# Substitutions in an antibody Fv against a Buchnera BolA/IbaG protein

The starting design is an antibody Fv, with a heavy chain (HC) and a light chain (LC), that has no well-defined position on its target in the model. That target is the BolA/IbaG family iron-sulfur metabolism protein of Buchnera aphidicola. All structures and outcomes here are computed predictions, plausible but untested by experiment.

Target sequence: MKKIIKSLLLKAIPLKKVYIKGDDYHLIIIAIGKIFINKNERERQQKIYSPLKTLILSNKIHALTIETYSPKEWEEYEKKNKI

Starting design: VH: QVQLVQSGAEVKKPGSSVKVSCKASGYSIIRYEMHWVRQAPGQGLEWIGYIYLVKDKIEYNQKFKDKATITADESTNTAYMELSSLRSEDTAVYYCARLSFYSSYWGQGTLVTVSS VL: DIQMTQSPSTLSASVGDRVTITCSASSSITFLHWYQQKPGKAPKLLIYTVSNLASGVPARFSGSGSGTEFTLTISSLQPDDFATYYCHQDNSAPYTFGQGTKVEVK

Residues are numbered sequentially along each chain. Binder residues are labelled HC or LC. Each trial modifies the best design so far, called the template, and is compared with it.

## Trial 1: HC V to Y at position 54

Introducing V to Y at HC position 54, in CDR-H2, lowers the predicted affinity. A small branched side chain becomes a large aromatic one, but neither design settles on the target, so contacts cannot explain the drop. The starting design remains the template.

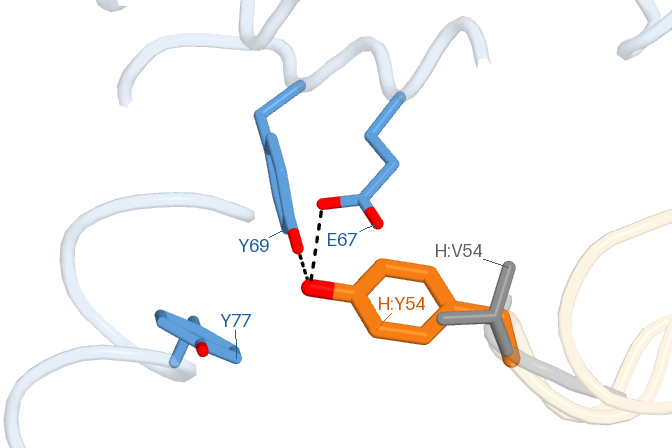
HC V to Y at position 54 near target E67, Y69 and Y77, with the old binder overlaid on the new pose, the old side chain gray, the new one orange and target residues blue. Here and below, any dashes link polar atoms that lie close in one sampled model; the text counts only contacts that most of the models share.

## Trial 2: HC V to L at position 54 and Y to I at position 102

Consider HC V to L at position 54 with Y to I at position 102, which together tend to worsen predicted binding. The first lengthens a hydrophobic side chain, and the second removes a ring from CDR-H3. The placement stays uncertain, leaving the cause unknown, and neither is kept.

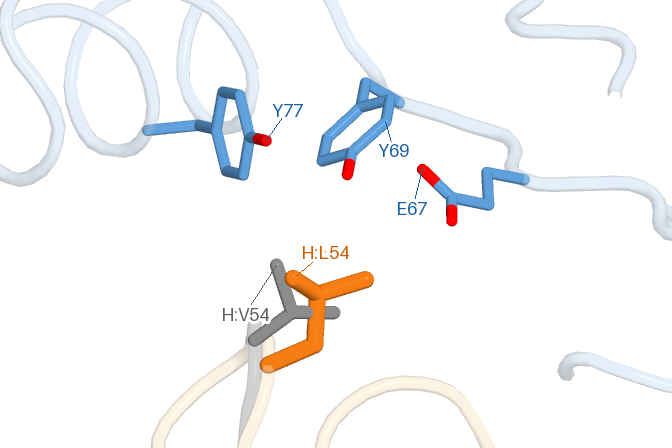
HC V to L at position 54, with target E67, Y69 and Y77.

## Trial 3: HC R to L at position 31 and LC F to V at position 31

With HC R to L at position 31 and LC F to V at position 31 in place, predicted binding falls. CDR-H1 loses a positive charge and CDR-L1 an aromatic ring. Again there is no reliable interface to interpret, and the template stands.

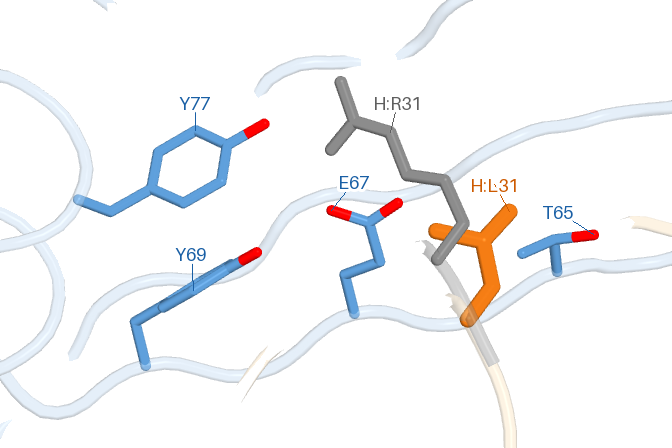
HC R to L at position 31, with target T65, E67, Y69 and Y77.

## Trial 4: HC S to T at position 100, LC F to N at position 31 and A to V at position 93

Introducing HC S to T at position 100, LC F to N at position 31 and LC A to V at position 93 raises the predicted affinity. The binder now takes a defined position. HC T100, in CDR-H3, grazes target R42 and Q45, while LC N31 brushes target R42, E43 and Q46, all in one helix. LC V93, in CDR-L3, makes no lasting contact.

Such light contacts hardly explain the gain. The β-branched threonine and valine may steady their loops, but no substitution is isolated here. All three enter the template.

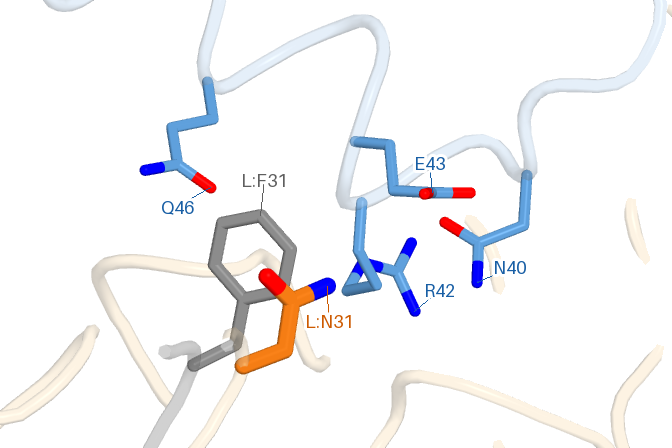
LC F to N at position 31, with target N40, R42, E43 and Q46.

## Trial 5: HC Y to W at position 32 and K to T at position 55

Consider HC Y to W at position 32 with K to T at position 55, a pair predicted to worsen binding sharply. In the template, HC Y32 rests against target T65 and hydrogen bonds to it. HC K55 forms salt bridges with target E41 and E73, hydrogen bonds to the backbone of target T68 and lies against target Y69, though it also approaches the like-charged target R44.

The variant loses its defined placement. Threonine has neither the reach nor the charge of lysine, and tryptophan may crowd the strand, so either could be responsible. Both are discarded.

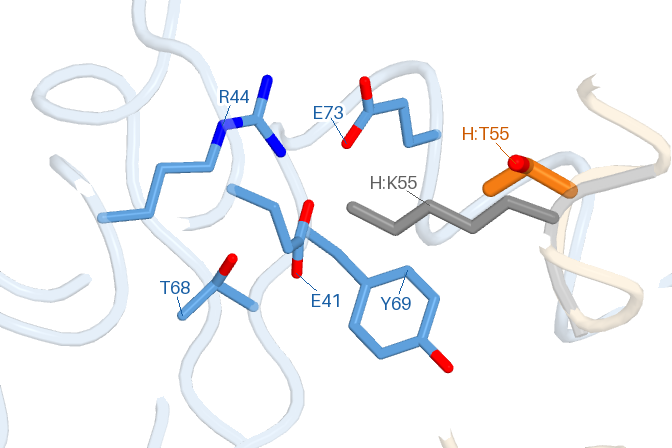
HC K to T at position 55, with the variant overlaid on the earlier pose, near target E41, R44, T68, Y69 and E73.

## Trial 6: LC N to P at position 91 and Y to F at position 95

With LC N to P at position 91 and Y to F at position 95 in place, modelled binding falls. Beforehand, the backbone of LC N91 hydrogen bonds to target N40, a loop residue that LC Y95 also skims. Afterwards, the binder's position is uncertain. Proline constrains the backbone and lacks an amide hydrogen, so it may disturb CDR-L3, although the lost tyrosine hydroxyl could also matter. The template is unchanged.

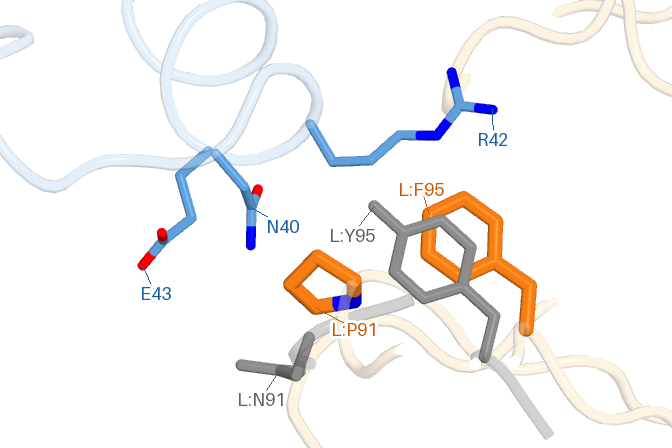
LC N to P at position 91 and Y to F at position 95, with target N40, R42 and E43.

## Trial 7: HC D to P at position 56 and F to D at position 101

Introducing HC D to P at position 56 and F to D at position 101 greatly lowers the predicted affinity. HC D56 pairs with target K80 in the template, and the ring of HC F101 lies across target R42, Q45, Q46 and Y49. The variant no longer docks reliably.

Proline cannot form the salt bridge, and a small, charged aspartate is costly to bury where a flat ring covers a helix. Both may contribute, and neither is retained.

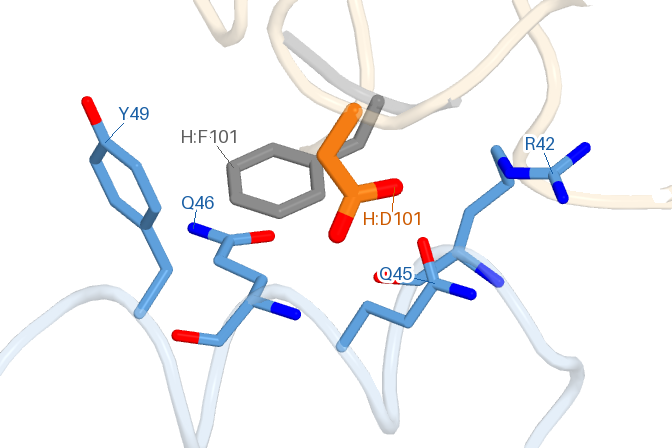
HC F to D at position 101, with the variant overlaid on the earlier pose, near target R42, Q45, Q46 and Y49.

## Trial 8: HC S to T at position 28 and Y to N at position 32

Consider HC S to T at position 28 with Y to N at position 32, which together tend to improve predicted binding. HC T28 lightly meets target H26, where serine had no stable contact. HC N32 only grazes target T65, giving up the tyrosine's hydrogen bond and close fit.

Meanwhile, HC Y27 settles against target H26, and HC R98 hydrogen bonds to target T65 and the backbone of target L64. The smaller asparagine may let these residues approach the strands, though the threonine could also help. The salt bridge from HC K55 to target E73 and the bond from LC N91 to target N40 disappear. Both substitutions join the template.

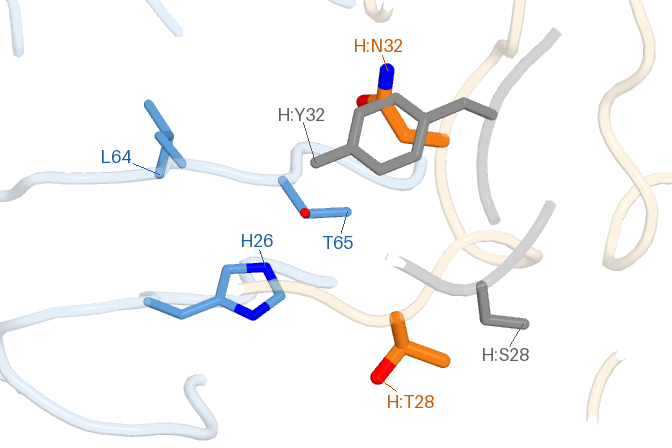
HC Y to N at position 32 and S to T at position 28, with target H26, L64 and T65.

## Trial 9: HC R to T at position 31 and LC S to D at position 55

With HC R to T at position 31 and LC S to D at position 55 in place, predicted binding stays about level. HC R31 lies against target E67 and forms a salt bridge with it, but sits near the like-charged target K21. Threonine offers target E67 a hydrogen bond instead, so lost attraction and relieved repulsion may cancel. In CDR-L2, LC D55 gives up serine's faint contact with target N59.

Elsewhere, HC K55 regains target E73, while HC Y27 leaves target H26. The template stays as it is.

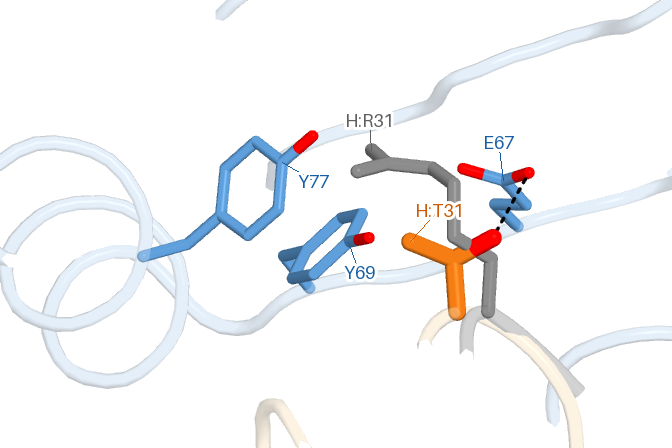
HC R to T at position 31, with the old binder overlaid on the new pose, near target E67, Y69 and Y77.

## Trial 10: HC N to S at position 32 and L to I at position 99

Introducing HC N to S at position 32 and L to I at position 99 keeps the predicted affinity roughly the same. HC S32 loses the slight contact with target T65, and HC I99 brushes target R42 just as leucine does. The backbone of HC F101 gains a hydrogen bond to target Q45, while LC N52 loses one to target K53. These modest exchanges seem to balance, and neither substitution is adopted.

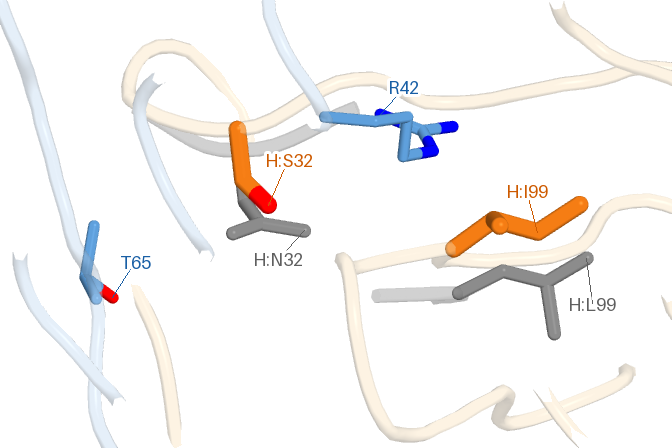
HC N to S at position 32 and L to I at position 99, with target R42 and T65.

## Trial 11: HC R to K at position 31, K to H at position 55 and LC N to Q at position 52

Consider HC R to K at position 31, HC K to H at position 55 and LC N to Q at position 52, which together tend to worsen predicted binding. HC K31 keeps the salt bridge to target E67 and adds a hydrogen bond to target Y77. HC H55 retains the contacts with target T68 and Y69, but trades the salt bridge to target E41 for hydrogen bonds to target R44 and E73. LC Q52 loses the bond to target K53.

The whole binder also shifts, breaking the salt bridges from HC E33 to target R42 and from HC D56 to target K80. These losses may outweigh the new local contacts. All three substitutions are dropped.

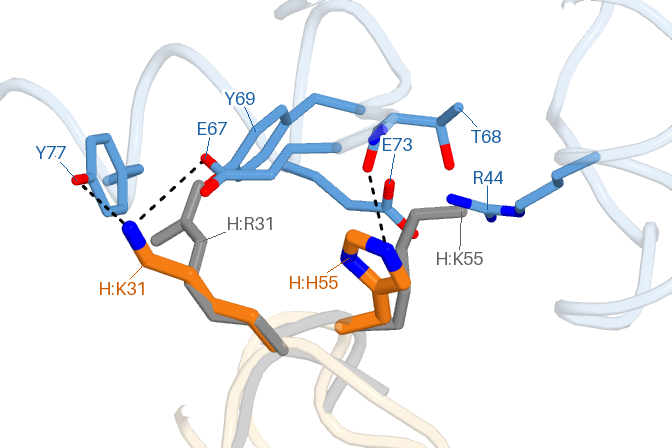
HC K to H at position 55 and R to K at position 31, with the old binder overlaid on the new pose, near target R44, E67, T68, Y69, E73 and Y77.

## Trial 12: LC N to F at position 31

With LC N to F at position 31 in place, predicted binding rises sharply. Asparagine only skims target R42 and Q46, whereas phenylalanine fits closely against target R42, E43 and Q46. These residues have polar tips but nonpolar stems, which probably give the ring a good surface to cover. The backbone of HC F101 also gains a hydrogen bond to target Q45, although HC E33 nears the like-charged target E41.

This lone substitution restores the starting residue and enters the template. It suggests that trial 4 improved despite its asparagine: a group of substitutions can carry an unhelpful member.

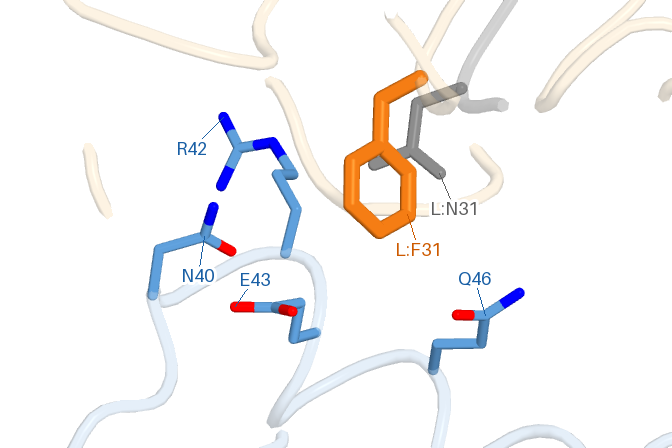
LC N to F at position 31, with target N40, R42, E43 and Q46.

## Trial 13: HC Y to W at position 105 and LC F to I at position 31

Introducing HC Y to W at position 105 and LC F to I at position 31 lowers the predicted affinity. HC Y105 hydrogen bonds to the backbone of target H62, a residue that tryptophan merely brushes. LC I31 still meets target R42 but misses target E43 and Q46, and HC Y102 lifts off target L64. Hydrophobicity alone seems unable to replace the broad ring at LC 31, though the tryptophan may share the blame. The template is retained.

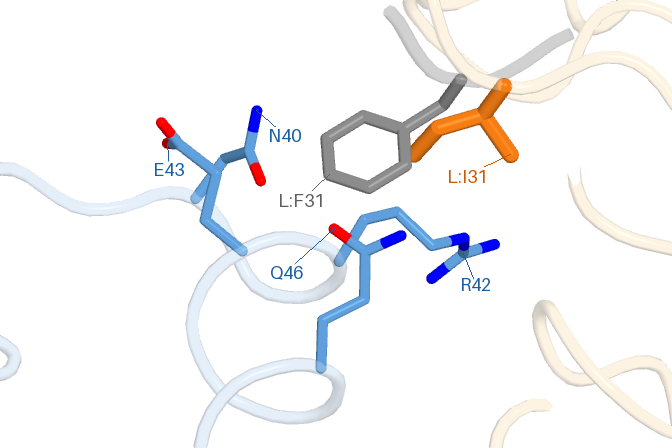
LC F to I at position 31, with target N40, R42, E43 and Q46.

## Trial 14: HC Y to S at position 52 and Y to N at position 105

Consider HC Y to S at position 52 with Y to N at position 105, a pair expected to worsen binding greatly. HC Y52 leans on target E41 and HC Y105 reaches the backbone of target H62, but neither replacement holds any contact. HC R98 also loses its bond to target T65, while HC R31 comes to rest on target I28. The short side chains probably leave gaps, and neither is carried forward.

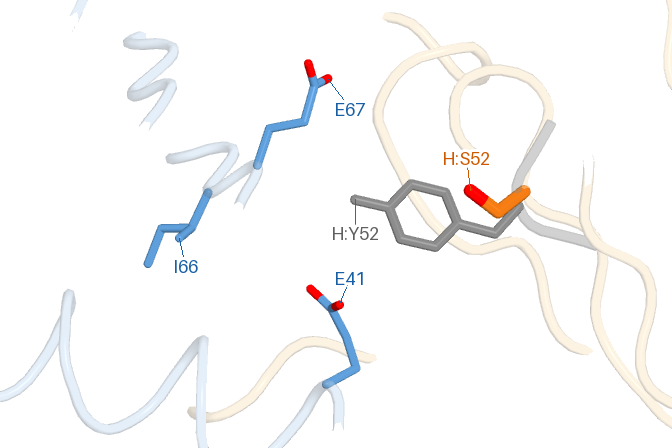
HC Y to S at position 52, with target E41, I66 and E67.

## Trial 15: HC L to P at position 53 and F to Y at position 101

With HC L to P at position 53 and F to Y at position 101 in place, predicted binding rises. HC Y101 preserves the ring's fit against target Q45, Q46 and Y49 and the backbone bond to target Q45, and adds a hydrogen bond to target Q46. HC 53 makes no lasting contact as either residue, though proline may stiffen CDR-H2.

New hydrogen bonds join the HC L99 backbone to target R42 and LC Y48 to target K53. Those from HC R98 to target T65 and from HC Y102 to the backbone of target L64 are lost. The tyrosine hydroxyl is a plausible but unisolated source of the gain, and both substitutions are kept.

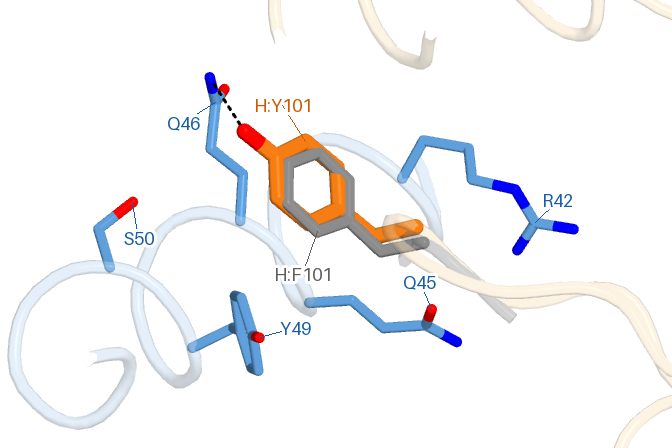
HC F to Y at position 101, with target R42, Q45, Q46, Y49 and S50.

## The resulting design

The design from trial 15 is the best overall, with a well-defined modelled interface and far better predicted binding than the start. It carries HC T28, N32, P53, T100 and Y101, and LC V93.

Final design: VH: QVQLVQSGAEVKKPGSSVKVSCKASGYTIIRNEMHWVRQAPGQGLEWIGYIYPVKDKIEYNQKFKDKATITADESTNTAYMELSSLRSEDTAVYYCARLTYYSSYWGQGTLVTVSS VL: DIQMTQSPSTLSASVGDRVTITCSASSSITFLHWYQQKPGKAPKLLIYTVSNLASGVPARFSGSGSGTEFTLTISSLQPDDFATYYCHQDNSVPYTFGQGTKVEVK

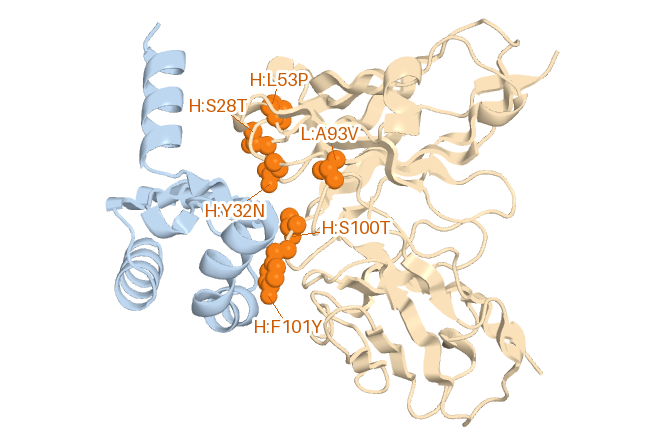
The final complex, with the target pale blue, the binder pale orange and side chains that differ from the start as orange spheres.

## What this target wants from a binder

The predictions favor aromatic rings along the target helix that runs from E41 to Y49. The clearest case is phenylalanine at LC 31, covering target R42, E43 and Q46. HC 101 suits a ring too, perhaps best a tyrosine, while HC Y52 covers target E41 and HC Y102 meets target Y49 and L64.

Complementary charges appear to support these rings. HC E33 and LC D90 pair with target R42, HC D56 with target K80, and HC R31 with target E67, where threonine also seems tolerated. Along the target strand, the predictions favor a small polar residue at HC 32 beside target T65, and long side chains at HC R98 and K55 that reach the backbone of target L64 and T68.

They disfavor replacing the interface rings with small or charged residues, shortening HC K55, and placing proline at HC 56 or LC 91. These cautions come from combined substitutions, so each is less certain than the preference for phenylalanine over asparagine at LC 31.